# Designing a nanobody against SdhE

The target is SdhE, a bacterial assembly factor that helps attach FAD to succinate dehydrogenase.

Target sequence: MNTQINKTKWKCRRGLRELDLLFRKFSGDHLETLSKEDFDMFNSILDLEDQPLYDFIFKGTSLGNQTQEDFILQHIKKFLKQ

Starting nanobody: QVQLQESGGGLVQAGGSLRLSCAASGTSTNIFLTGWYRQAPGKERELVAGIFGAIITLYADSVKSRFTISRDNAKNTVYLQMNSLKPEDTAVYYCAAIPAVDLDNTYWGQGTQVTVSS

Predicted structure:
């Protein structure tokens, strides 16, 4: 489990600064608390390329996967509730 | 760095509408997150609405369906459309932004007074 978490943290490092900052803030203290299903979903999102992710989050272009989109939106909204 | 200017506050009767504006200025910076907060006399500041990117919005339960947050990228301005206003909405409204280059710092506007008379 620690090896998988460390691998996931490494995947949060992105070439686009806005994504790097977003995933770093998201993955800080919370990564270890995710359920298995949410951890697997987060990892699938991290396997996407930077430009499609940026285009979805900042420009509204669809990723082509509603489940990934809903996951992203739900978790960013939790971030706003602070 | 980032400077925020609120406008659009004022006095309105219950049931009325106001539109608040938050114009961001400064050197070329991308804004990571923008929120509207309000503080009524004797109460803590509370989040009213937030917007992230193009499509991610959040509202406090007390204003849901009555308030709409939106963004005009060409003007670097975030709006709060407030409809069906109630006396309970009376507060100083603050715009806040977290720039992408500095996620640990929140920049605040000066505030604009909204007063809803019964």
């Amino acid at each position: 489990m620690n090896t998988q978490i460390n691998k996931t943290k490494w995947k949060c490092r992105r070439g686009l600064r806005e994504l790097d900052l977003l995933f770093r803030k998201f993955s800080g203290d919370h990564l270890e608390t995710l359920s298995k299903e949410d951890f697997d979903m987060f990892n699938s999102i991290l396997d996407l390329e930077d430009q499609p992710l940026y285009d979805f989050i900042f420009k509204g272009t669809s990723l082509g996967n509603q489940t990934q989109e809903d996951f992203i939106l739900q978790h960013i909204k939790k971030f706003l509730k602070q | 760095q980032v400077q925020l200017q609120e406008s659009g506050g004022g006095l309105v009767q219950a049931g009325g509408s106001l539109r608040l504006s938050c114009a961001a200025s400064g050197t070329s910076t991308n804004i990571f997150l923008t929120g509207w907060y309000r503080q009524a006399p004797g109460k803590e500041r509370e989040l009213v609405a937030g917007i992230f990117g193009a499509i991610i919005t959040l509202y406090a339960d007390s204003v849901k369906s009555r308030f709409t947050i939106s963004r005009d990228n060409a003007k670097n301005t975030v709006y709060l459309q407030m409809n069906s206003l109630k006396p309970e909405d009376t507060a100083v409204y603050y715009c806040a932004a977290i720039p992408a280059v500095d996620l640990d710092n929140t920049y605040w506007g000066q505030g604009t007074q909204v007063t809803v008379s019964s």

The site on SdhE is mostly helical. It combines hydrophobic residues (L21, L22, F56, I57, F58, L73, I76, F79, L80) with charged ones (R17, E18, K25, K59, K77) and the loop residues G60 and Q82.

All structures and binding effects here are computed rather than measured, and may be mistaken. Numbering is sequential along each chain, not an antibody scheme. Each mutant is compared with the parent sequence, the best design up to that point.

## A54Y

Q: The starting nanobody has no reliable pose, so A54 in CDR2 has no assigned partner. What does tyrosine do here?

A: Predicted binding is about the same, and alanine stays. The pose remains uncertain, leaving no contacts to interpret.

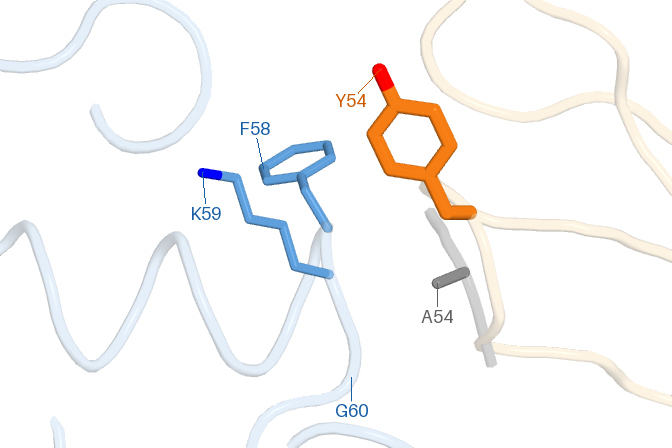
A54Y near target F58, K59 and G60, with the old side chain gray, the new one orange and target residues blue. These views use one predicted model apiece and draw its polar contacts as dashes; the text goes by what most predictions agree on, which may be fewer bonds.

## A100I

Q: A100 in CDR3 likewise has no defined contacts. How does isoleucine fare?

A: The mutant ranks higher and becomes the parent sequence. A pose emerges with I100 against target E18 and F58, suggesting that added hydrophobic surface provides a foothold.

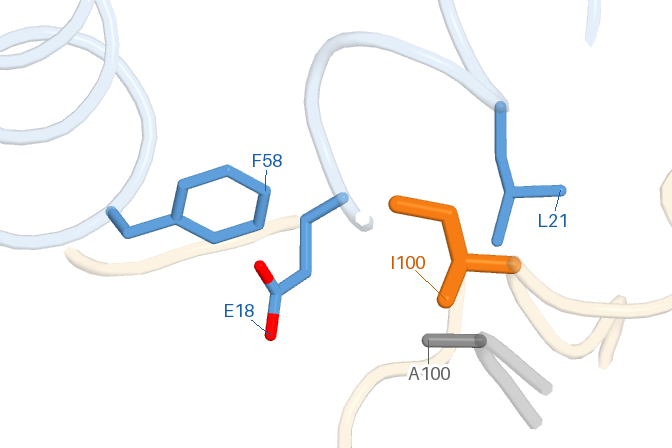
A100I with target E18, L21 and F58.

## A54E

Q: Binder A54 now rests against target K59. What follows from making it glutamate?

A: Predicted binding is stronger, and the mutation is kept. E54 forms a salt bridge with target K59 and a backbone-to-backbone hydrogen bond with target F58, so charge pairing probably helps. Binder F32 also gains target L22, F58 and I76, while binder I31, F52 and I55 give up contacts.

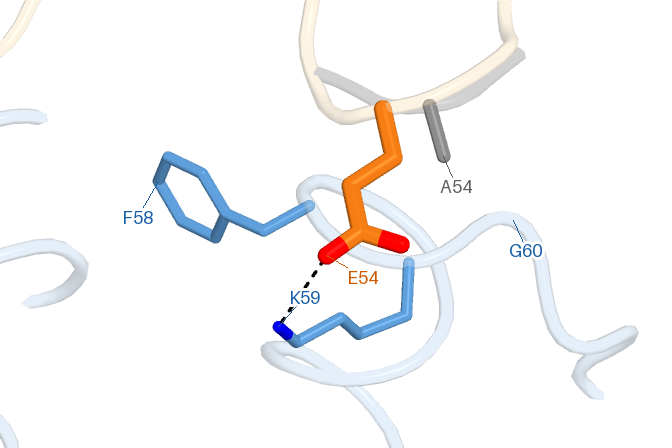
A54E with target F58, K59 and G60.

## I56L + L103I

Q: I56 in CDR2 touches target G60 and L73, and L103 in CDR3 touches target L22, K25 and F79. Does exchanging these isomers matter?

A: The calculation disfavors the pair, which is dropped. L56 loses target G60, I103 loses target L22, and binder F32 loses target I76 and F79. Branching may govern the fit, though neither mutation can be blamed alone.

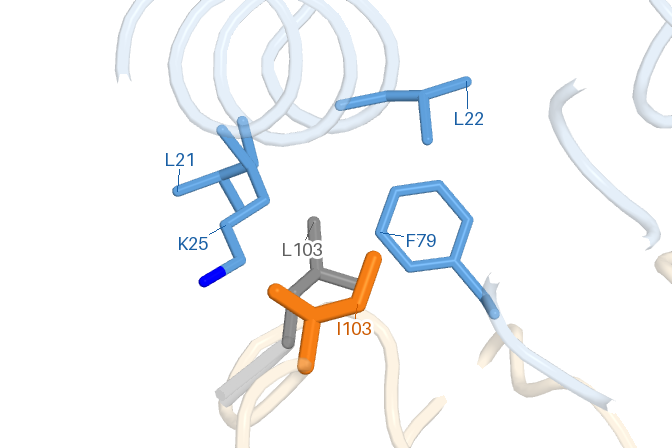
L103I with target L21, L22, K25 and F79.

## E54W + L58V

Q: Binder E54 pairs with target K59, while L58 in CDR2 lies against target K77 and L80. What happens with tryptophan and valine?

A: Predicted affinity is lower, so the parent sequence stands. W54 touches target F58 and K59 and keeps the backbone hydrogen bond, but cannot form the salt bridge. The shorter V58 misses target L80. Either loss could be responsible.

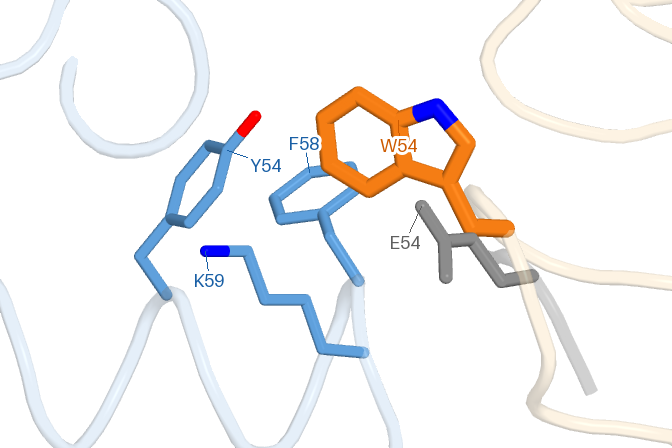
E54W with target Y54, F58 and K59.

## T34M

Q: T34 in CDR1 only grazes target L80. What does a longer methionine do?

A: It ranks lower and is discarded. M34 still only grazes that leucine, while binder F32 loses target F79 and framework L47 loses target L80. The extra bulk may unsettle its neighbors.

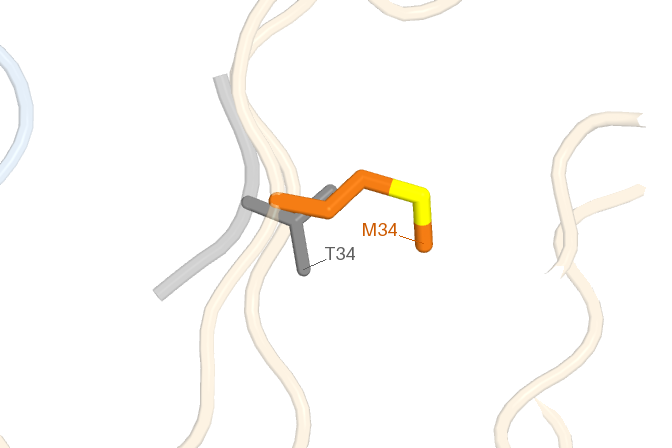
T34M, with no target residue near enough to draw.

## I55R + V101D

Q: I55 in CDR2 touches target G60, and V101 in CDR3 brushes target R17 and L21. How do charged replacements fare?

A: The calculation favors them, and both carry forward. R55 keeps the G60 contact and hydrogen-bonds to the backbone of target K59. D101 remains in marginal contact, though its charge may suit target R17. Their contributions cannot be separated.

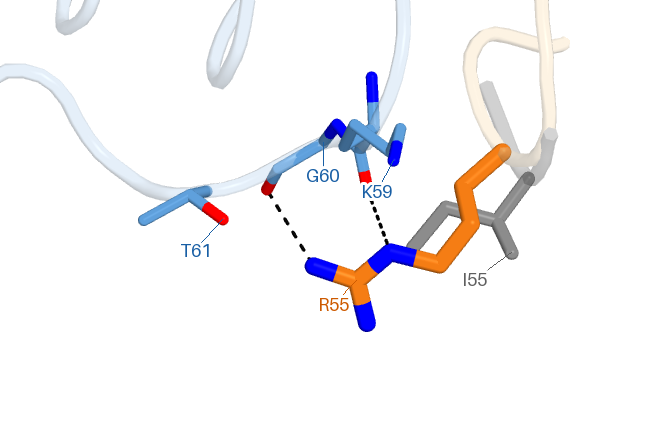
I55R with target K59, G60 and T61.

## L33K + D101E

Q: L33 in CDR1 sits against target F79 and L80, and binder D101 skims target R17 and L21. What do lysine and glutamate bring?

A: Predicted binding is far weaker, and neither is kept. K33 hydrogen-bonds to the backbone of target F79 and L80, and E101 forms a salt bridge with target R17, but binder Y37 and E54 lose hydrogen bonds. Placing lysine's charge in a hydrophobic patch is a plausible cost, although it is not tested alone.

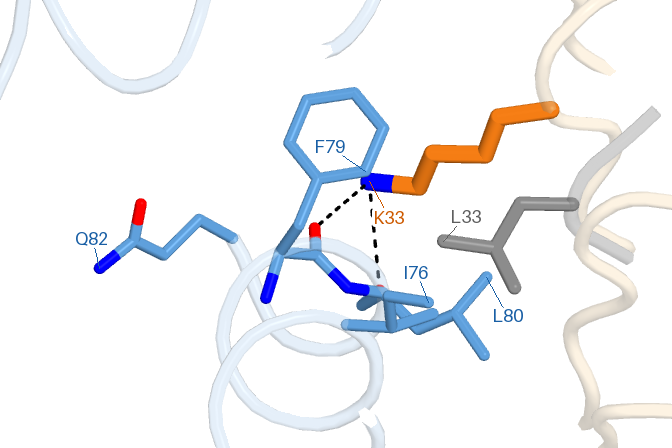
L33K with target I76, F79, L80 and Q82.

## F52L

Q: F52 in CDR2 contacts target I57, F58 and I76. What happens when it shrinks to leucine?

A: The mutant is expected to be a stronger binder and becomes the parent sequence. L52 keeps target I57 and I76 but releases F58, and binder I56 shifts from target I57 to F56. Leucine may fit this space more comfortably than a ring.

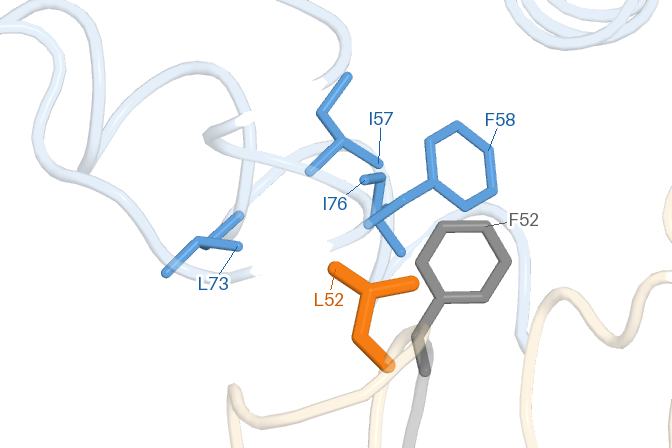
F52L with target I57, F58, L73 and I76.

## F32Y

Q: F32 in CDR1 nestles among target L22, F58, I76 and F79. What does adding a hydroxyl do?

A: Predicted affinity is much lower, so phenylalanine stays. Y32 makes no lasting target contact, and binder I31 and L52 move onto target F58. This nonpolar pocket probably cannot satisfy a buried hydroxyl.

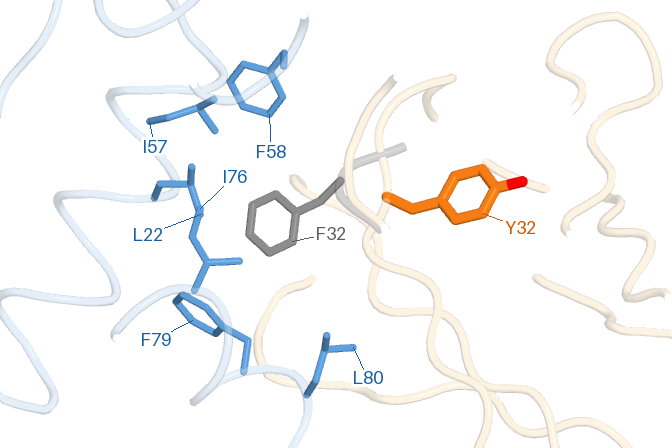
F32Y with target L22, F58, I76 and F79.

## F32G + R55Q

Q: Binder F32 occupies that same pocket, while R55 lightly touches target K59 and G60. How do glycine and glutamine compare?

A: The pair ranks far lower and is dropped. No reliable pose remains. Losing the ring is the likely cause, consistent with F32Y, but R55Q may contribute.

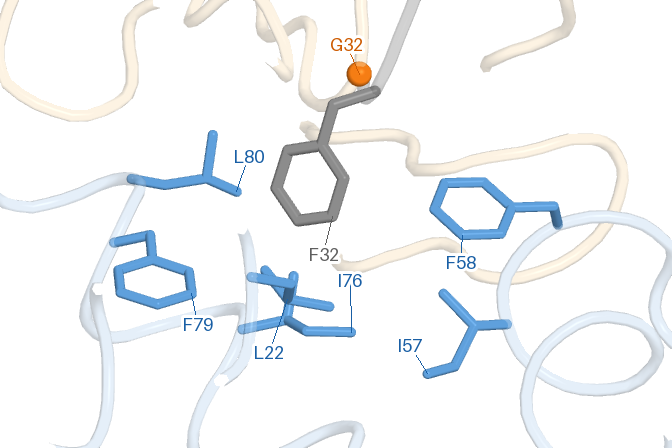
F32G with target L22, F58, I76 and F79.

## R55Y

Q: Binder R55 has only glancing contact with target K59 and G60. What if it becomes tyrosine?

A: Predicted binding is weaker, and arginine stays. Y55 leans on target K59, while binder E54 loses its packing there. The ring may compete with its neighbor for that lysine.

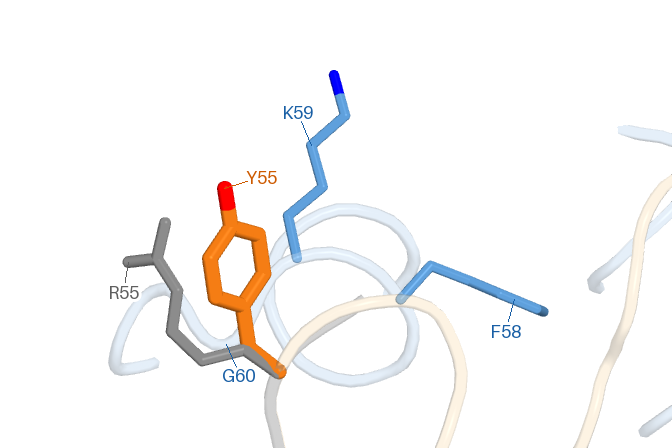
R55Y with target F58, K59 and G60.

## L103A

Q: Binder L103 lies across target L22, K25 and F79. What does trimming it to alanine do?

A: The calculation strongly disfavors it, so leucine remains. A103 touches target L21 and makes a backbone hydrogen bond to target K25, but leaves L22 and F79. Binder F32 also loses target I76 and F79, suggesting that leucine supports the surrounding hydrophobic cluster.

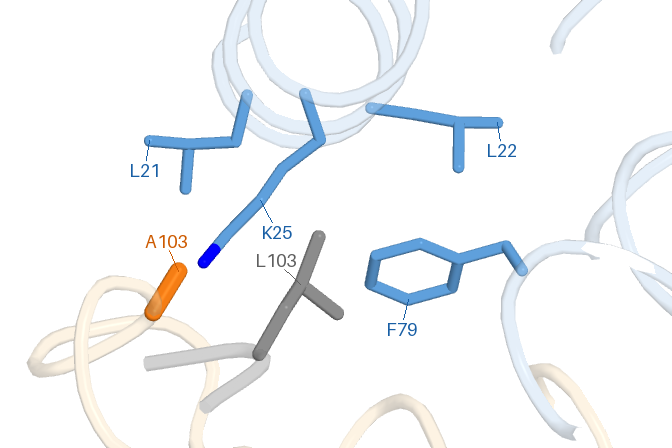
L103A with target L21, L22, K25 and F79.

## T29D

Q: T29 in CDR1 has no persistent target contact. Does aspartate make a difference?

A: The ranking is essentially unchanged, and the parent sequence stands. D29 does not engage the target either. Elsewhere, binder I100 gains target L21 and binder D101 forms a salt bridge with target R17, without evident benefit.

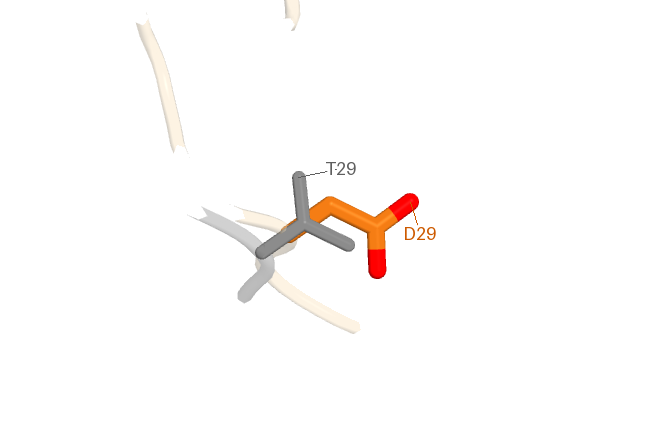
T29D, with no target residue near enough to draw.

## G53F

Q: G53 in CDR2 just reaches target I57 and F58. What happens with a phenylalanine here?

A: This mutant is expected to be a much weaker binder and is discarded. F53 contacts target L22, I57, F58 and I76, but binder F32 loses target F58 and binder L52 loses target I57. The ring probably crowds an occupied pocket, and the loop may also need glycine's flexibility.

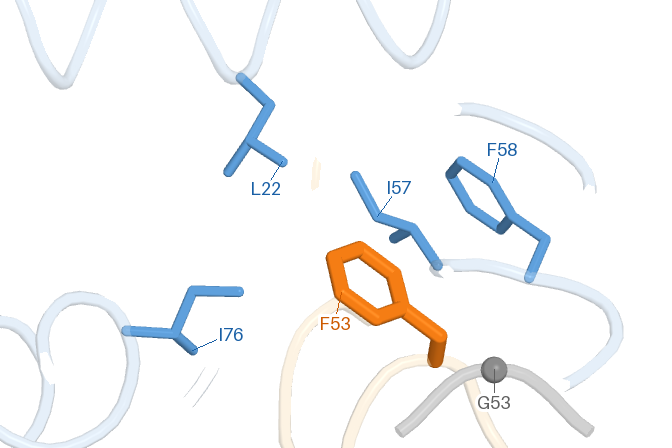
G53F with target L22, I57, F58 and I76.

## P99L

Q: P99 in CDR3 makes no consistent contact with the target. How does leucine fare?

A: Predicted affinity is higher, and the mutation is kept. L99 also stays off the target, while binder I100 gains target L21 and binder D101 pairs with target R17. Removing proline may relax the loop, but T29D gains the same contacts without ranking higher, so they do not explain the result.

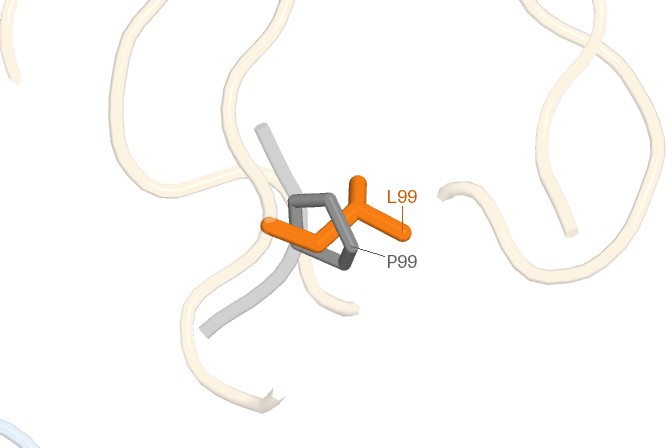
P99L, with no target residue near enough to draw.

## L33Y

Q: Binder L33 now touches target I76, F79 and L80. What does the larger tyrosine do?

A: It ranks far lower, and leucine stays. Y33 retains only target L80, which binder L47 loses. Together with the lysine mutant, this suggests a space suited to a medium-sized nonpolar side chain.

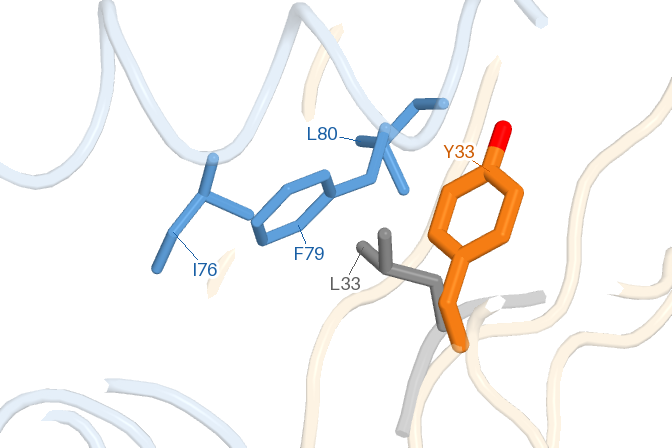
L33Y with target I76, F79 and L80.

## I100K

Q: Binder I100 rests on target E18 and L21. What comes of placing lysine beside that glutamate?

A: Predicted binding is weaker, so isoleucine remains. K100 touches target E18 and F58 and hydrogen-bonds to target Y54, but forms no salt bridge. Binder F32 and L33 both lose target I76, and L33 also loses F79, which may outweigh the polar gain.

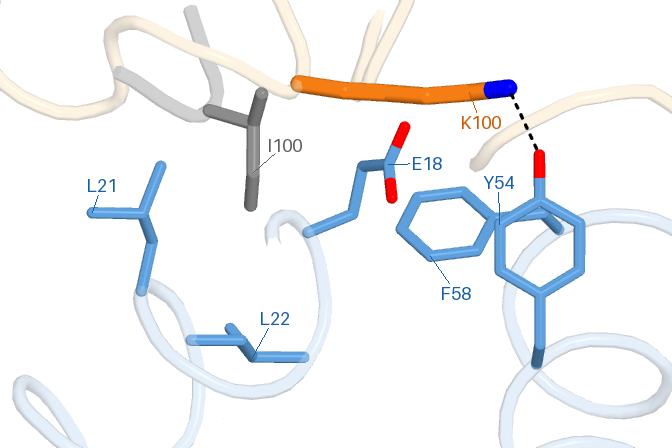
I100K with target E18, L21, Y54 and F58.

## The final design

The best design carries F52L + A54E + I55R + P99L + A100I + V101D. It ranks far higher than the start, and its interface is confidently predicted.

Final sequence: QVQLQESGGGLVQAGGSLRLSCAASGTSTNIFLTGWYRQAPGKERELVAGILGERITLYADSVKSRFTISRDNAKNTVYLQMNSLKPEDTAVYYCAAILIDDLDNTYWGQGTQVTVSS

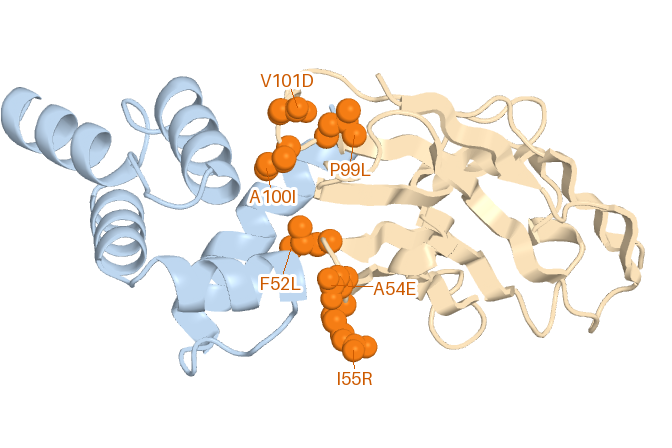
The whole final complex, with SdhE pale blue, the nanobody pale orange and the mutated side chains as orange spheres.

## What SdhE wants from a binder

The predictions favor a closely fitted hydrophobic center. Binder F32 supplies a plain aromatic ring among target L22, F58, I76 and F79, with leucines at binder positions 33, 52 and 103 sharing that patch. Binder I56, L58 and I100 extend the nonpolar contact, and framework Y37 and L47 hold target L80 by a hydrogen bond and packing, respectively.

Around this center, the calculation favors complementary polar groups, most clearly an acid at binder position 54 facing target K59. Binder D101 and D104 pair with target R17 and K25, though neither is tested alone. Arginine is preferred to tyrosine at binder position 55, and leucine to proline at 99, despite making no direct contact there.

The predictions argue against polar or charged groups at binder positions 32, 33 and 100, extra bulk at 34 and 53, and a shortened side chain at 103. New contacts tend not to pay when they displace the hydrophobic ones already in place.